Nanobody design against a Streptomyces peptidase inhibitor family I36 protein

Target sequence: MTSTRNSRIAAMAAGGVLALTAALGSGAGAASAGERAWAGCERGEICVYSGPGGTGTRCDWYPDDPDWLTGAETCTIRVRSIWNNGEAGGFDDVKFYFDTDYRNYYACARNQWRGETGPDAGVKLRSHRWSKTC

Starting nanobody (VHH): QVQLVESGGGLVQAGGSLRLSCAASGFTFSNYIVHWYRQAPGKEREWVAAINWSSGSTHYADSVKGRFTISRDNAKNTVYLQMNSLKPEDTAVYYCNVIDPDFGKNGEGYWGQGTQVTVSS

Computed backbone of the complex, before any changes:
Amino acid sequence: MTSTRNSRIAAMAAGGVLALTAALGSGAGAASAGERAWAGCERGEICVYSGPGGTGTRCDWYPDDPDWLTGAETCTIRVRSIWNNGEAGGFDDVKFYFDTDYRNYYACARNQWRGETGPDAGVKLRSHRWSKTC
Amino acid sequence: QVQLVESGGGLVQAGGSLRLSCAASGFTFSNYIVHWYRQAPGKEREWVAAINWSSGSTHYADSVKGRFTISRDNAKNTVYLQMNSLKPEDTAVYYCNVIDPDFGKNGEGYWGQGTQVTVSS
């Protein structure tokens, strides 16, 4: 499964939007989705969120991404929380960078780590890559 | 006991300069990334600049490129933000933040309490 950024940006591309179709509108969606921290991060993905604790707008990927701002959908959020839901294995840690093409290293999320970047404003990042180690 | 203390804020006229300091105690900077953030009244906290302590690489928000310079002094365990050509829109509380870039190894990052910068027209 590809990331929400790569397929459906509407915060729940197909599924999320469809889940809101009934009288489920914004109110129904809020009642169900808002309390489910870390929602939508599938196994094997690296996921970043605009809110603390896995809330807000999500971007996610299976592969490396050398430039978050290119492609059919882009990830423009300020990252406040991260979940490395990657499968354990060789390249199962994720390094994040302030610039494209893996330049200006920011931080590394170890396999299965989830947590916050710290600042309430979040961090603007431009690329990430799977790595054997932090 | 970990502590970050920002200093160097104040009132300055547009076009002026200030130098902010973030001094750390109770830990070694050697593996940390140090950030400057700012928050104006009624606005979201905004990232300003970062320095990777070990490599020395720096990175800047577009709004401050060419005007602000982040640097470090290893002997004093201190990070600086030199702010030149200040504008009224730079008025904010400036915060220093450190994060261990190896998430899950050393735990949480740390924040300072902030220092006020006011740029008058």
């Amino acid at each position: 499964m590809t990331s929400t950024r790569n397929s459906r940006i509407a915060a729940m591309a197909a599924g999320g939007v469809l889940a809101l179709t009934a009288a489920l509108g914004s109110g129904a969606g809020a009642a169900s989705a808002g309390e489910r921290a870390w929602a939508g991060c599938e196994r094997g993905e690296i996921c970043v969120y605009s809110g603390p604790g896995g809330t807000g707008t999500r971007c996610d990927w299976y592969p490396d991404d050398p430039d978050w701002l290119t492609g059919a959908e882009t990830c423009t959020i300020r990252v406040r929380s991260i979940w490395n839901n990657g499968e354990a294995g060789g390249f199962d840690d994720v390094k994040f960078y302030f610039d494209t093409d893996y330049r200006n290293y920011y931080a590394c999320a170890r396999n299965q780590w989830r947590g916050e970047t710290g600042p309430d404003a979040g961090v603007k990042l431009r690329s990430h890559r799977w790595s054997k180690t932090c | 006991q970990v502590q970050l203390v920002e200093s160097g804020g104040g009132l300055v006229q547009a076009g002026g300069s200030l130098r902010l300091s973030c001094a750390a105690s109770g830990f070694t900077f050697s593996n940390y990334i140090v950030h400057w953030y700012r928050q104006a009244p009624g606005k979201e906290r905004e990232w300003v600049a970062a320095i990777n302590w070990s490599s020395g690489s720096t990175h800047y928000a577009d709004s401050v490129k060419g005007r602000f310079t982040i640097s470090r002094d290893n002997a004093k365990n201190t990070v600086y933000l030199q702010m030149n050509s200040l504008k009224p829109e730079d008025t904010a509380v400036y915060y220093c933040n450190v994060i261990d870039p190896d998430f899950g190894k050393n735990g949480e990052g740390y924040w300072g309490q902030g220092t006020q910068v006011t740029v008058s027209s």

The site combines target strand residues, including Y106 through A109 and W113, with loop residues such as F98, N104, Y105, R110 and P119. At the start, binder I33, H35 and I99 meet target Y106, while binder W47, A50 and H59 gather around target F98. CDR3 hydrogen-bonds to the backbone of target C108.

All structures and outcomes here are computed predictions, unverified by experiment. Numbering runs sequentially along each chain, without an antibody scheme. Each design is made from, and compared with, the best one so far, called the template.

1. The binder is changed by N97V, and what follows for predicted binding is impairment. N97, in CDR3, has no stable target contact, yet with valine the binder cannot be placed reliably. The contacts do not explain this loss.

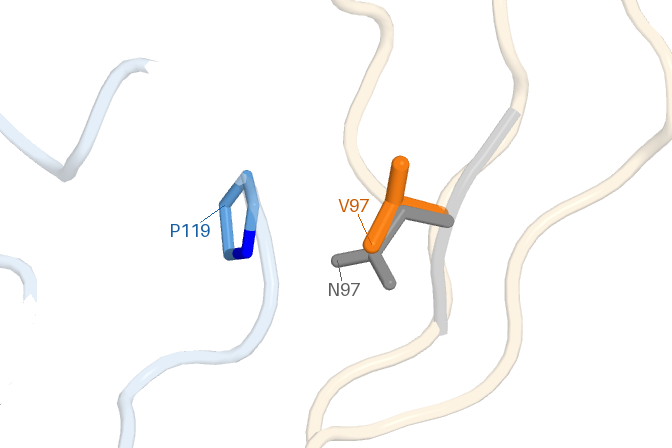
N97V overlaid on the earlier pose near target P119, with the old side chain gray, the new one orange and the target blue. Dashes in these pictures mark polar contacts in a single prediction; the text goes by what most predictions agree on, which may be fewer bonds.

2. If the binder is given S57T, it is predicted to bind the target worse. S57, in CDR2, only grazes target N104, and the threonine variant has no dependable pose. Branching next to the backbone may fit poorly here.

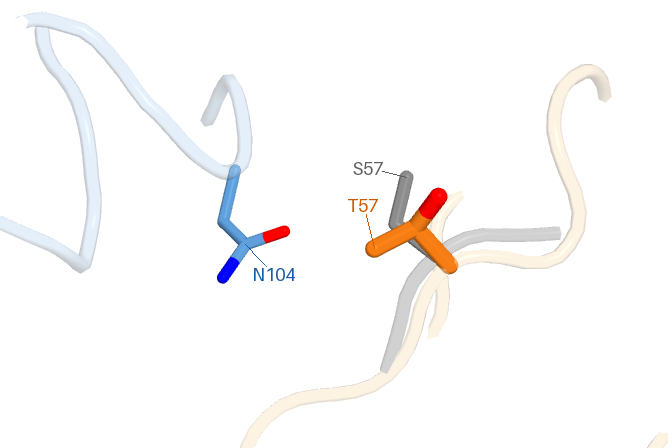
S57T overlaid on the earlier pose, with target N104.

3. For P101I, the predicted call is reduced binding. In CDR3, P101 rests against target Y105 and A107 and shares a backbone hydrogen bond with C108. Isoleucine leaves the binding mode uncertain, perhaps because it is too bulky so close to the target strand.

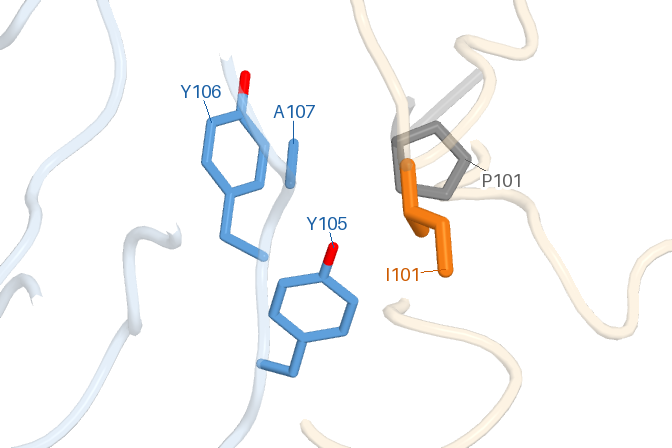
P101I with target Y105, Y106 and A107.

4. Once N52Q is made, the binder is expected to grip the target about as tightly as the template does. N52, in CDR2, brushes target Y105. The longer glutamine lies more fully against it, to no evident benefit, and the starting design remains the template.

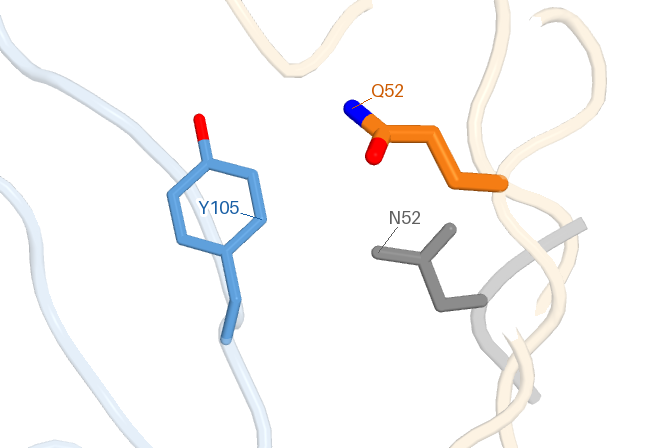
N52Q beside target Y105.

5. Edited by S57Y + P101A, the binder is predicted to bind more strongly. Y57 reaches target F98, D99 and N104, where serine only skims N104. A101 gives up target Y105 but keeps A107 and the backbone bond to C108. The pose shifts: binder H35 leaves target Y106, binder H35 and W47 take over from W111 on target P119, and binder Y37 hydrogen-bonds to the target G118 backbone. Neither replacement can be credited alone, and both enter the template.

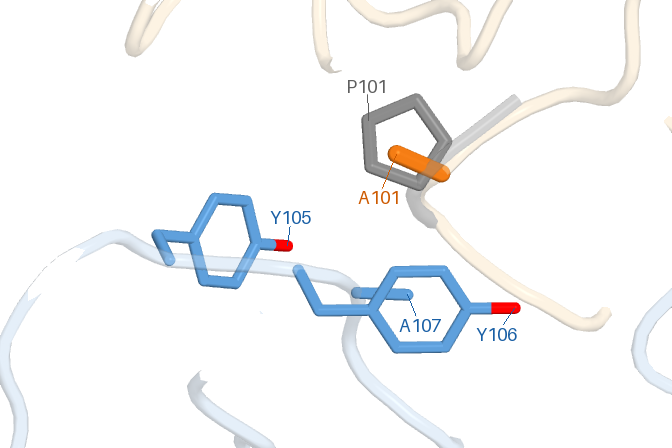
P101A with target Y105, Y106 and A107.

6. Following Y57S + A101N, predicted affinity decreases relative to the template. S57 retains only target N104, while N101 keeps alanine's contacts and adds a backbone hydrogen bond to target Y105. Binder I33 picks up target A107 and binder A50 picks up target F98, but the newly acquired contacts with target G118 and P119 disappear. That loss may outweigh the gains, though either replacement could be responsible.

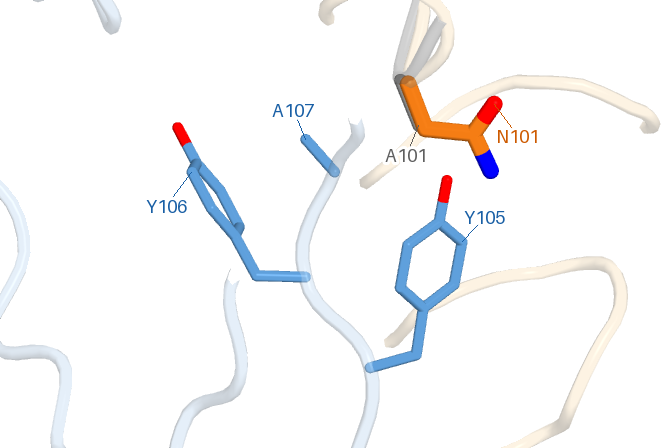
A101N with target Y105, Y106 and A107.

7. The binder is changed by A101Y, and the computed result is a large impairment. A101 sits against target A107 while bonding to the C108 backbone. Tyrosine yields no credible pose, suggesting that this close approach leaves no room for an aromatic ring.

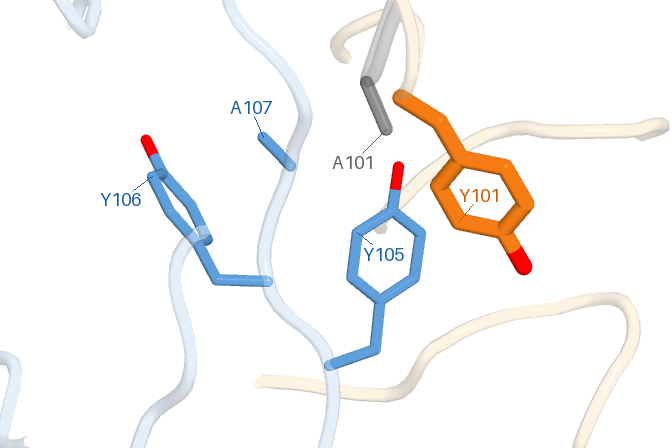
A101Y with target Y105, Y106 and A107.

8. Given I33F, the binder is predicted to bind worse. This CDR1 position keeps target Y106 and now also reaches F98. However, binder N52 and S55 lose their hydrogen bonds to the backbones of target Y106 and Y105, and binder K105 approaches the similarly charged target R110. The larger ring plausibly gains its contact at the expense of neighbouring polar interactions.

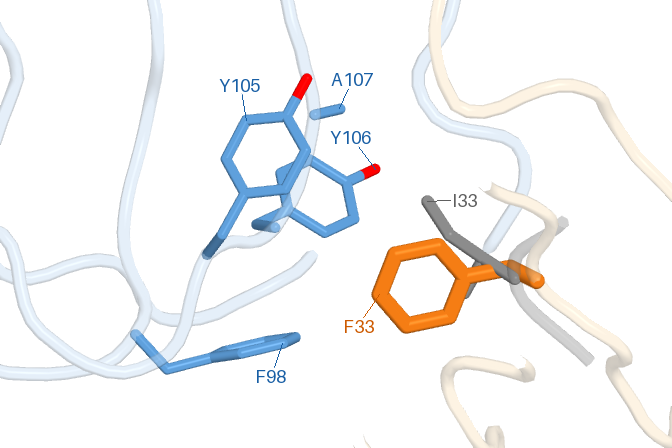
I33F among target F98, Y105, Y106 and A107.

9. For Y57E, the prediction is reduced binding. Tyrosine covers target F98, D99 and N104, whereas glutamate finds no lasting partner. The pose moves, bringing binder H59 against target N104 but breaking the contacts of binder H35, Y37 and W47 with target G118 and P119. A negative charge probably suits neither the nonpolar F98 nor the acidic D99.

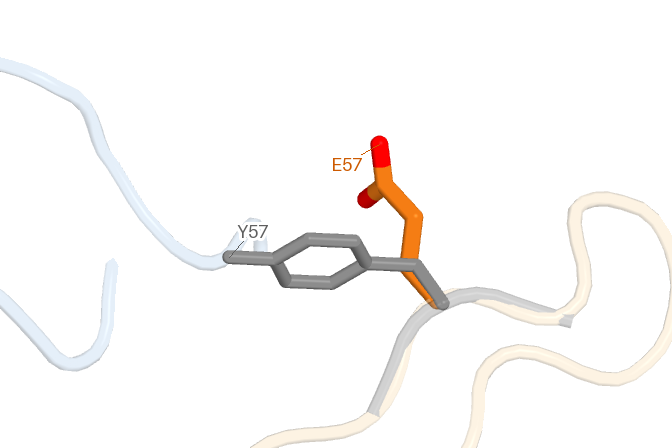
Y57E with the old binder overlaid on the new pose and no target residue near enough to draw.

10. Once G104I is made, the binder is expected to grip far more loosely than the template does. G104, in CDR3, lightly touches target R110 and W113, and with isoleucine no reliable complex emerges. The loop may need glycine's small size or its unusual backbone freedom.

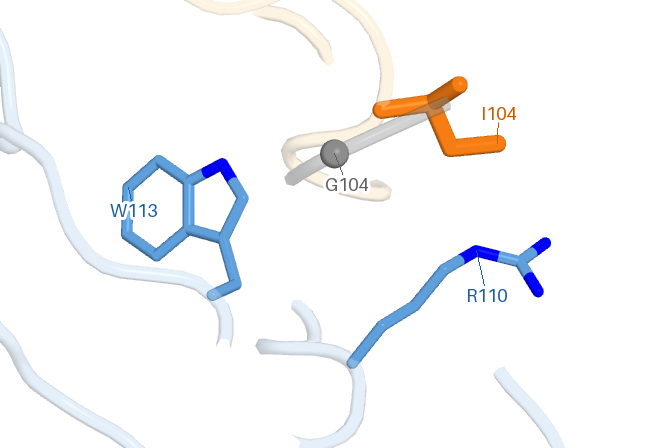
G104I with target R110 and W113.

11. Edited by I33W + G104E, the binder is predicted to bind much less strongly. In the template, I33 lies against target Y106 and G104 skirts target R110 and W113; the variant cannot be positioned with confidence. Both replacements add bulk where designs 8 and 10 suggest it is unwelcome, but their effects cannot be separated.

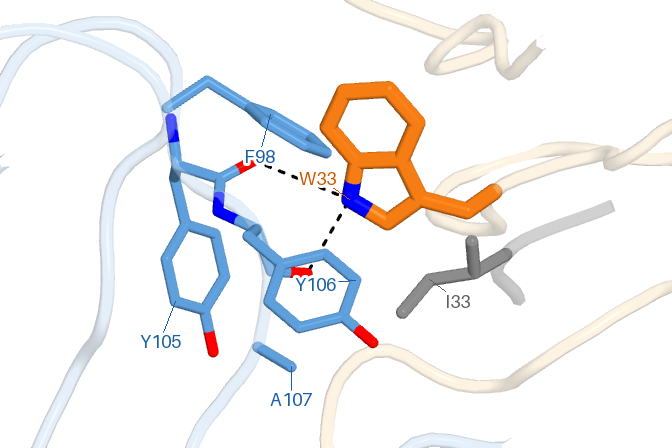
I33W among target F98, Y105, Y106 and A107.

12. Following D102R, modelled affinity increases over the template. D102, in CDR3, forms a salt bridge with target R110 and touches C134, and arginine keeps only the C134 contact. Backbone hydrogen bonds appear from binder G104 to target R110 and from binder W47 to target D120. Charge alone would argue against this replacement, so the gain may come from better seating of the backbone. R102 is carried forward.

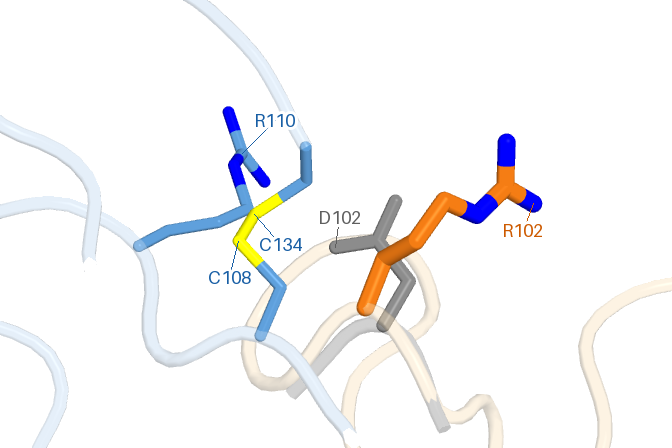
D102R with target C108, R110 and C134.

13. The binder is changed by A50L, and what follows for predicted binding is enhancement. In this template A50, in CDR2, has no consistent target contact. Leucine just reaches target F98, P119 and V123, while binder H59 loses F98. Filling a nonpolar gap may help, though such light contacts explain the gain only partly. L50 joins the template.

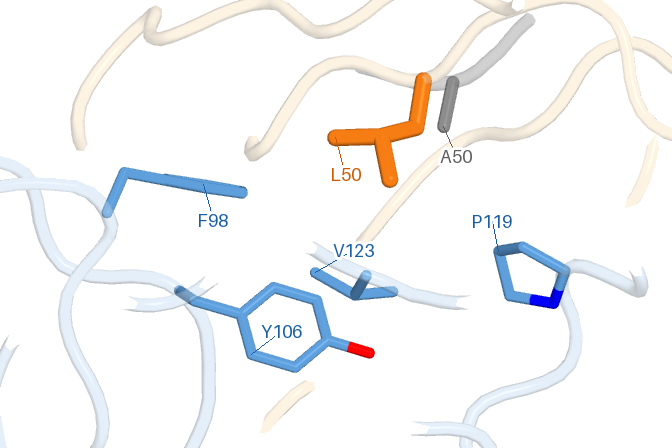
A50L among target F98, Y106, P119 and V123.

14. If the binder is given Y57I + G104W, it is expected to bind far worse. The template has Y57 against target F98 and N104, and the G104 backbone bonded to target R110. The variant has no trustworthy pose. Crowding at binder position 104 would agree with design 10, but the branched isoleucine at 57 may also contribute.

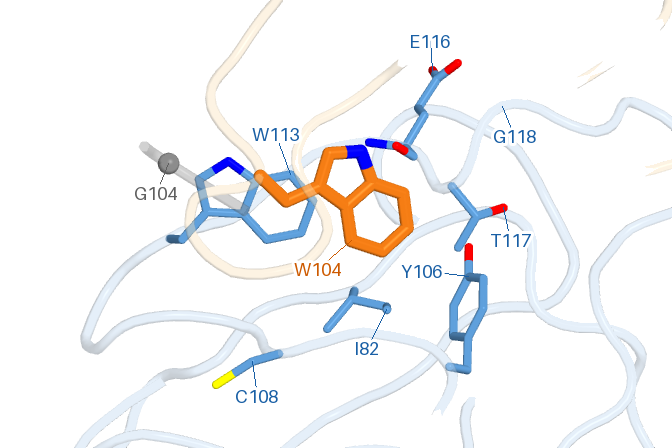
G104W overlaid on the earlier pose, with target residues including I82, Y106, C108 and W113.

15. For Y57S, the predicted call is enhanced binding. Serine keeps target F98 and N104 and adds a hydrogen bond to the Y105 backbone. Binder L50, S55 and H59 gain contacts with target Y106, Y105 and F98, respectively, while binder W47 loses target A121 and binder A101 loses target A107. The smaller residue may let CDR2 settle closer, and S57 is kept. This casts suspicion on A101N in design 6, although that design also lacks L50 and R102.

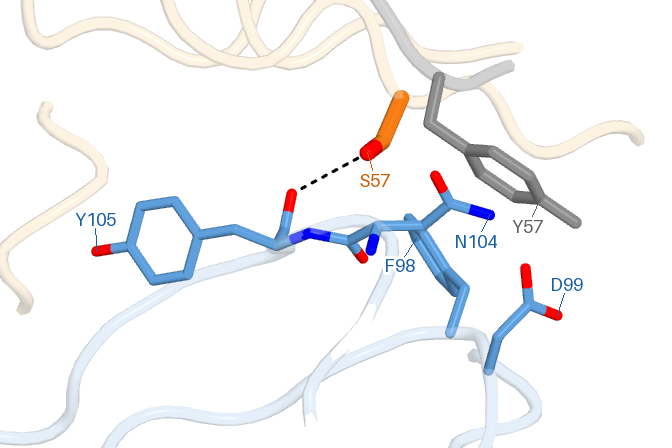
Y57S with target F98, D99, N104 and Y105.

16. Once F103V is made, the binder is expected to grip far more loosely than the template does. F103, in CDR3, nestles against target Y106 through A109 and W113, and its backbone pairs with those of target C108 and R110. With valine the placement becomes unreliable, probably because a short, branched side chain cannot cover the same surface.

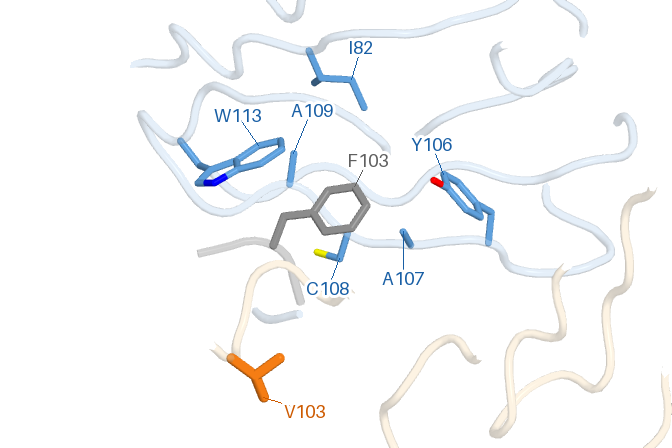
F103V overlaid on the earlier pose, with target I82, Y106 through A109 and W113.

17. Edited by L50A + A101R, the binder is predicted to bind much less strongly. In the template, L50 leans on target F98 and Y106, and A101 bonds to the target C108 backbone. No convincing pose survives the pair. Lost nonpolar packing at 50, crowding at 101 or both could account for this.

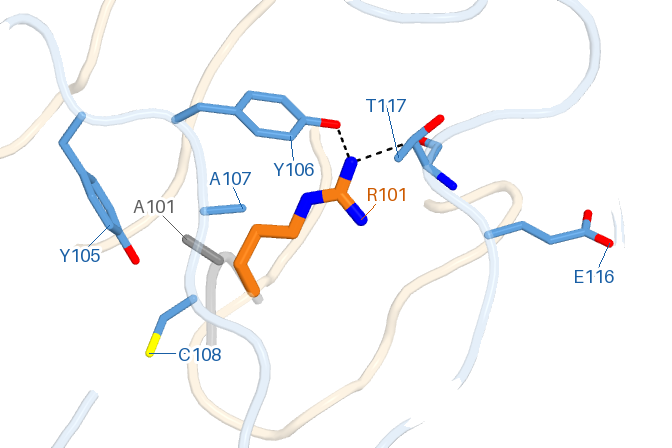
A101R with target Y105 through C108, E116 and T117.

The best overall is design 15, which differs from the start by A50L + P101A + D102R, with position 57 back at serine. It is predicted to bind far better than the starting nanobody, and its interface is modelled with confidence.

Final sequence: QVQLVESGGGLVQAGGSLRLSCAASGFTFSNYIVHWYRQAPGKEREWVALINWSSGSTHYADSVKGRFTISRDNAKNTVYLQMNSLKPEDTAVYYCNVIDARFGKNGEGYWGQGTQVTVSS

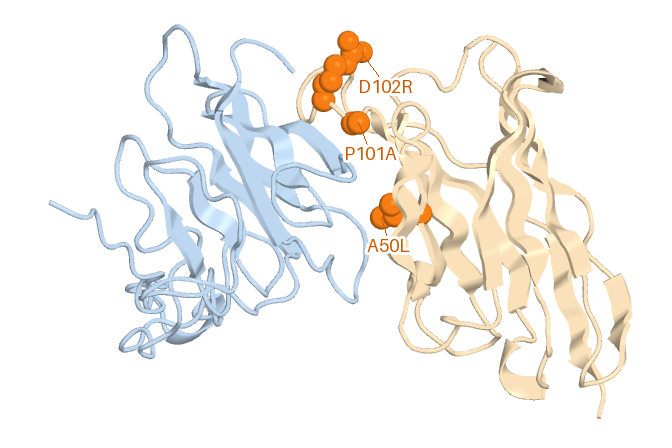
The final complex, with the target pale blue, the binder pale orange and the side chains changed by A50L + P101A + D102R as orange spheres.

The predictions favor a CDR3 whose backbone bonds to target C108 and R110, with the aromatic binder F103 spread across the target strand and W113. They favor small residues nearby: glycine at 104 and alanine at 101, although the benefit of P101A is never isolated. At binder position 102, arginine fares better than aspartate despite the lost salt bridge.

In CDR2, they favor a nonpolar leucine at 50 against target F98 and Y106, and small polar residues at 52, 55 and 57 that bond to the target backbone at Y105 and Y106. Glutamine is tolerated at 52, and the choice between serine and tyrosine at 57 may depend on the surrounding residues. Binder I33 supports target Y106, and binder H35, Y37 and W47 hold the target loop from G118 to D120. Binder H59 meets target F98, V123 and K124, and binder D62 forms a salt bridge with target R78, though neither position is varied.

The predictions argue against bulk at binder positions 101 and 104, an aromatic ring at 33, threonine or glutamate at 57, and valine at 97 or 103. They favor added side-chain contact where it leaves the hydrogen bonds to the target backbone intact.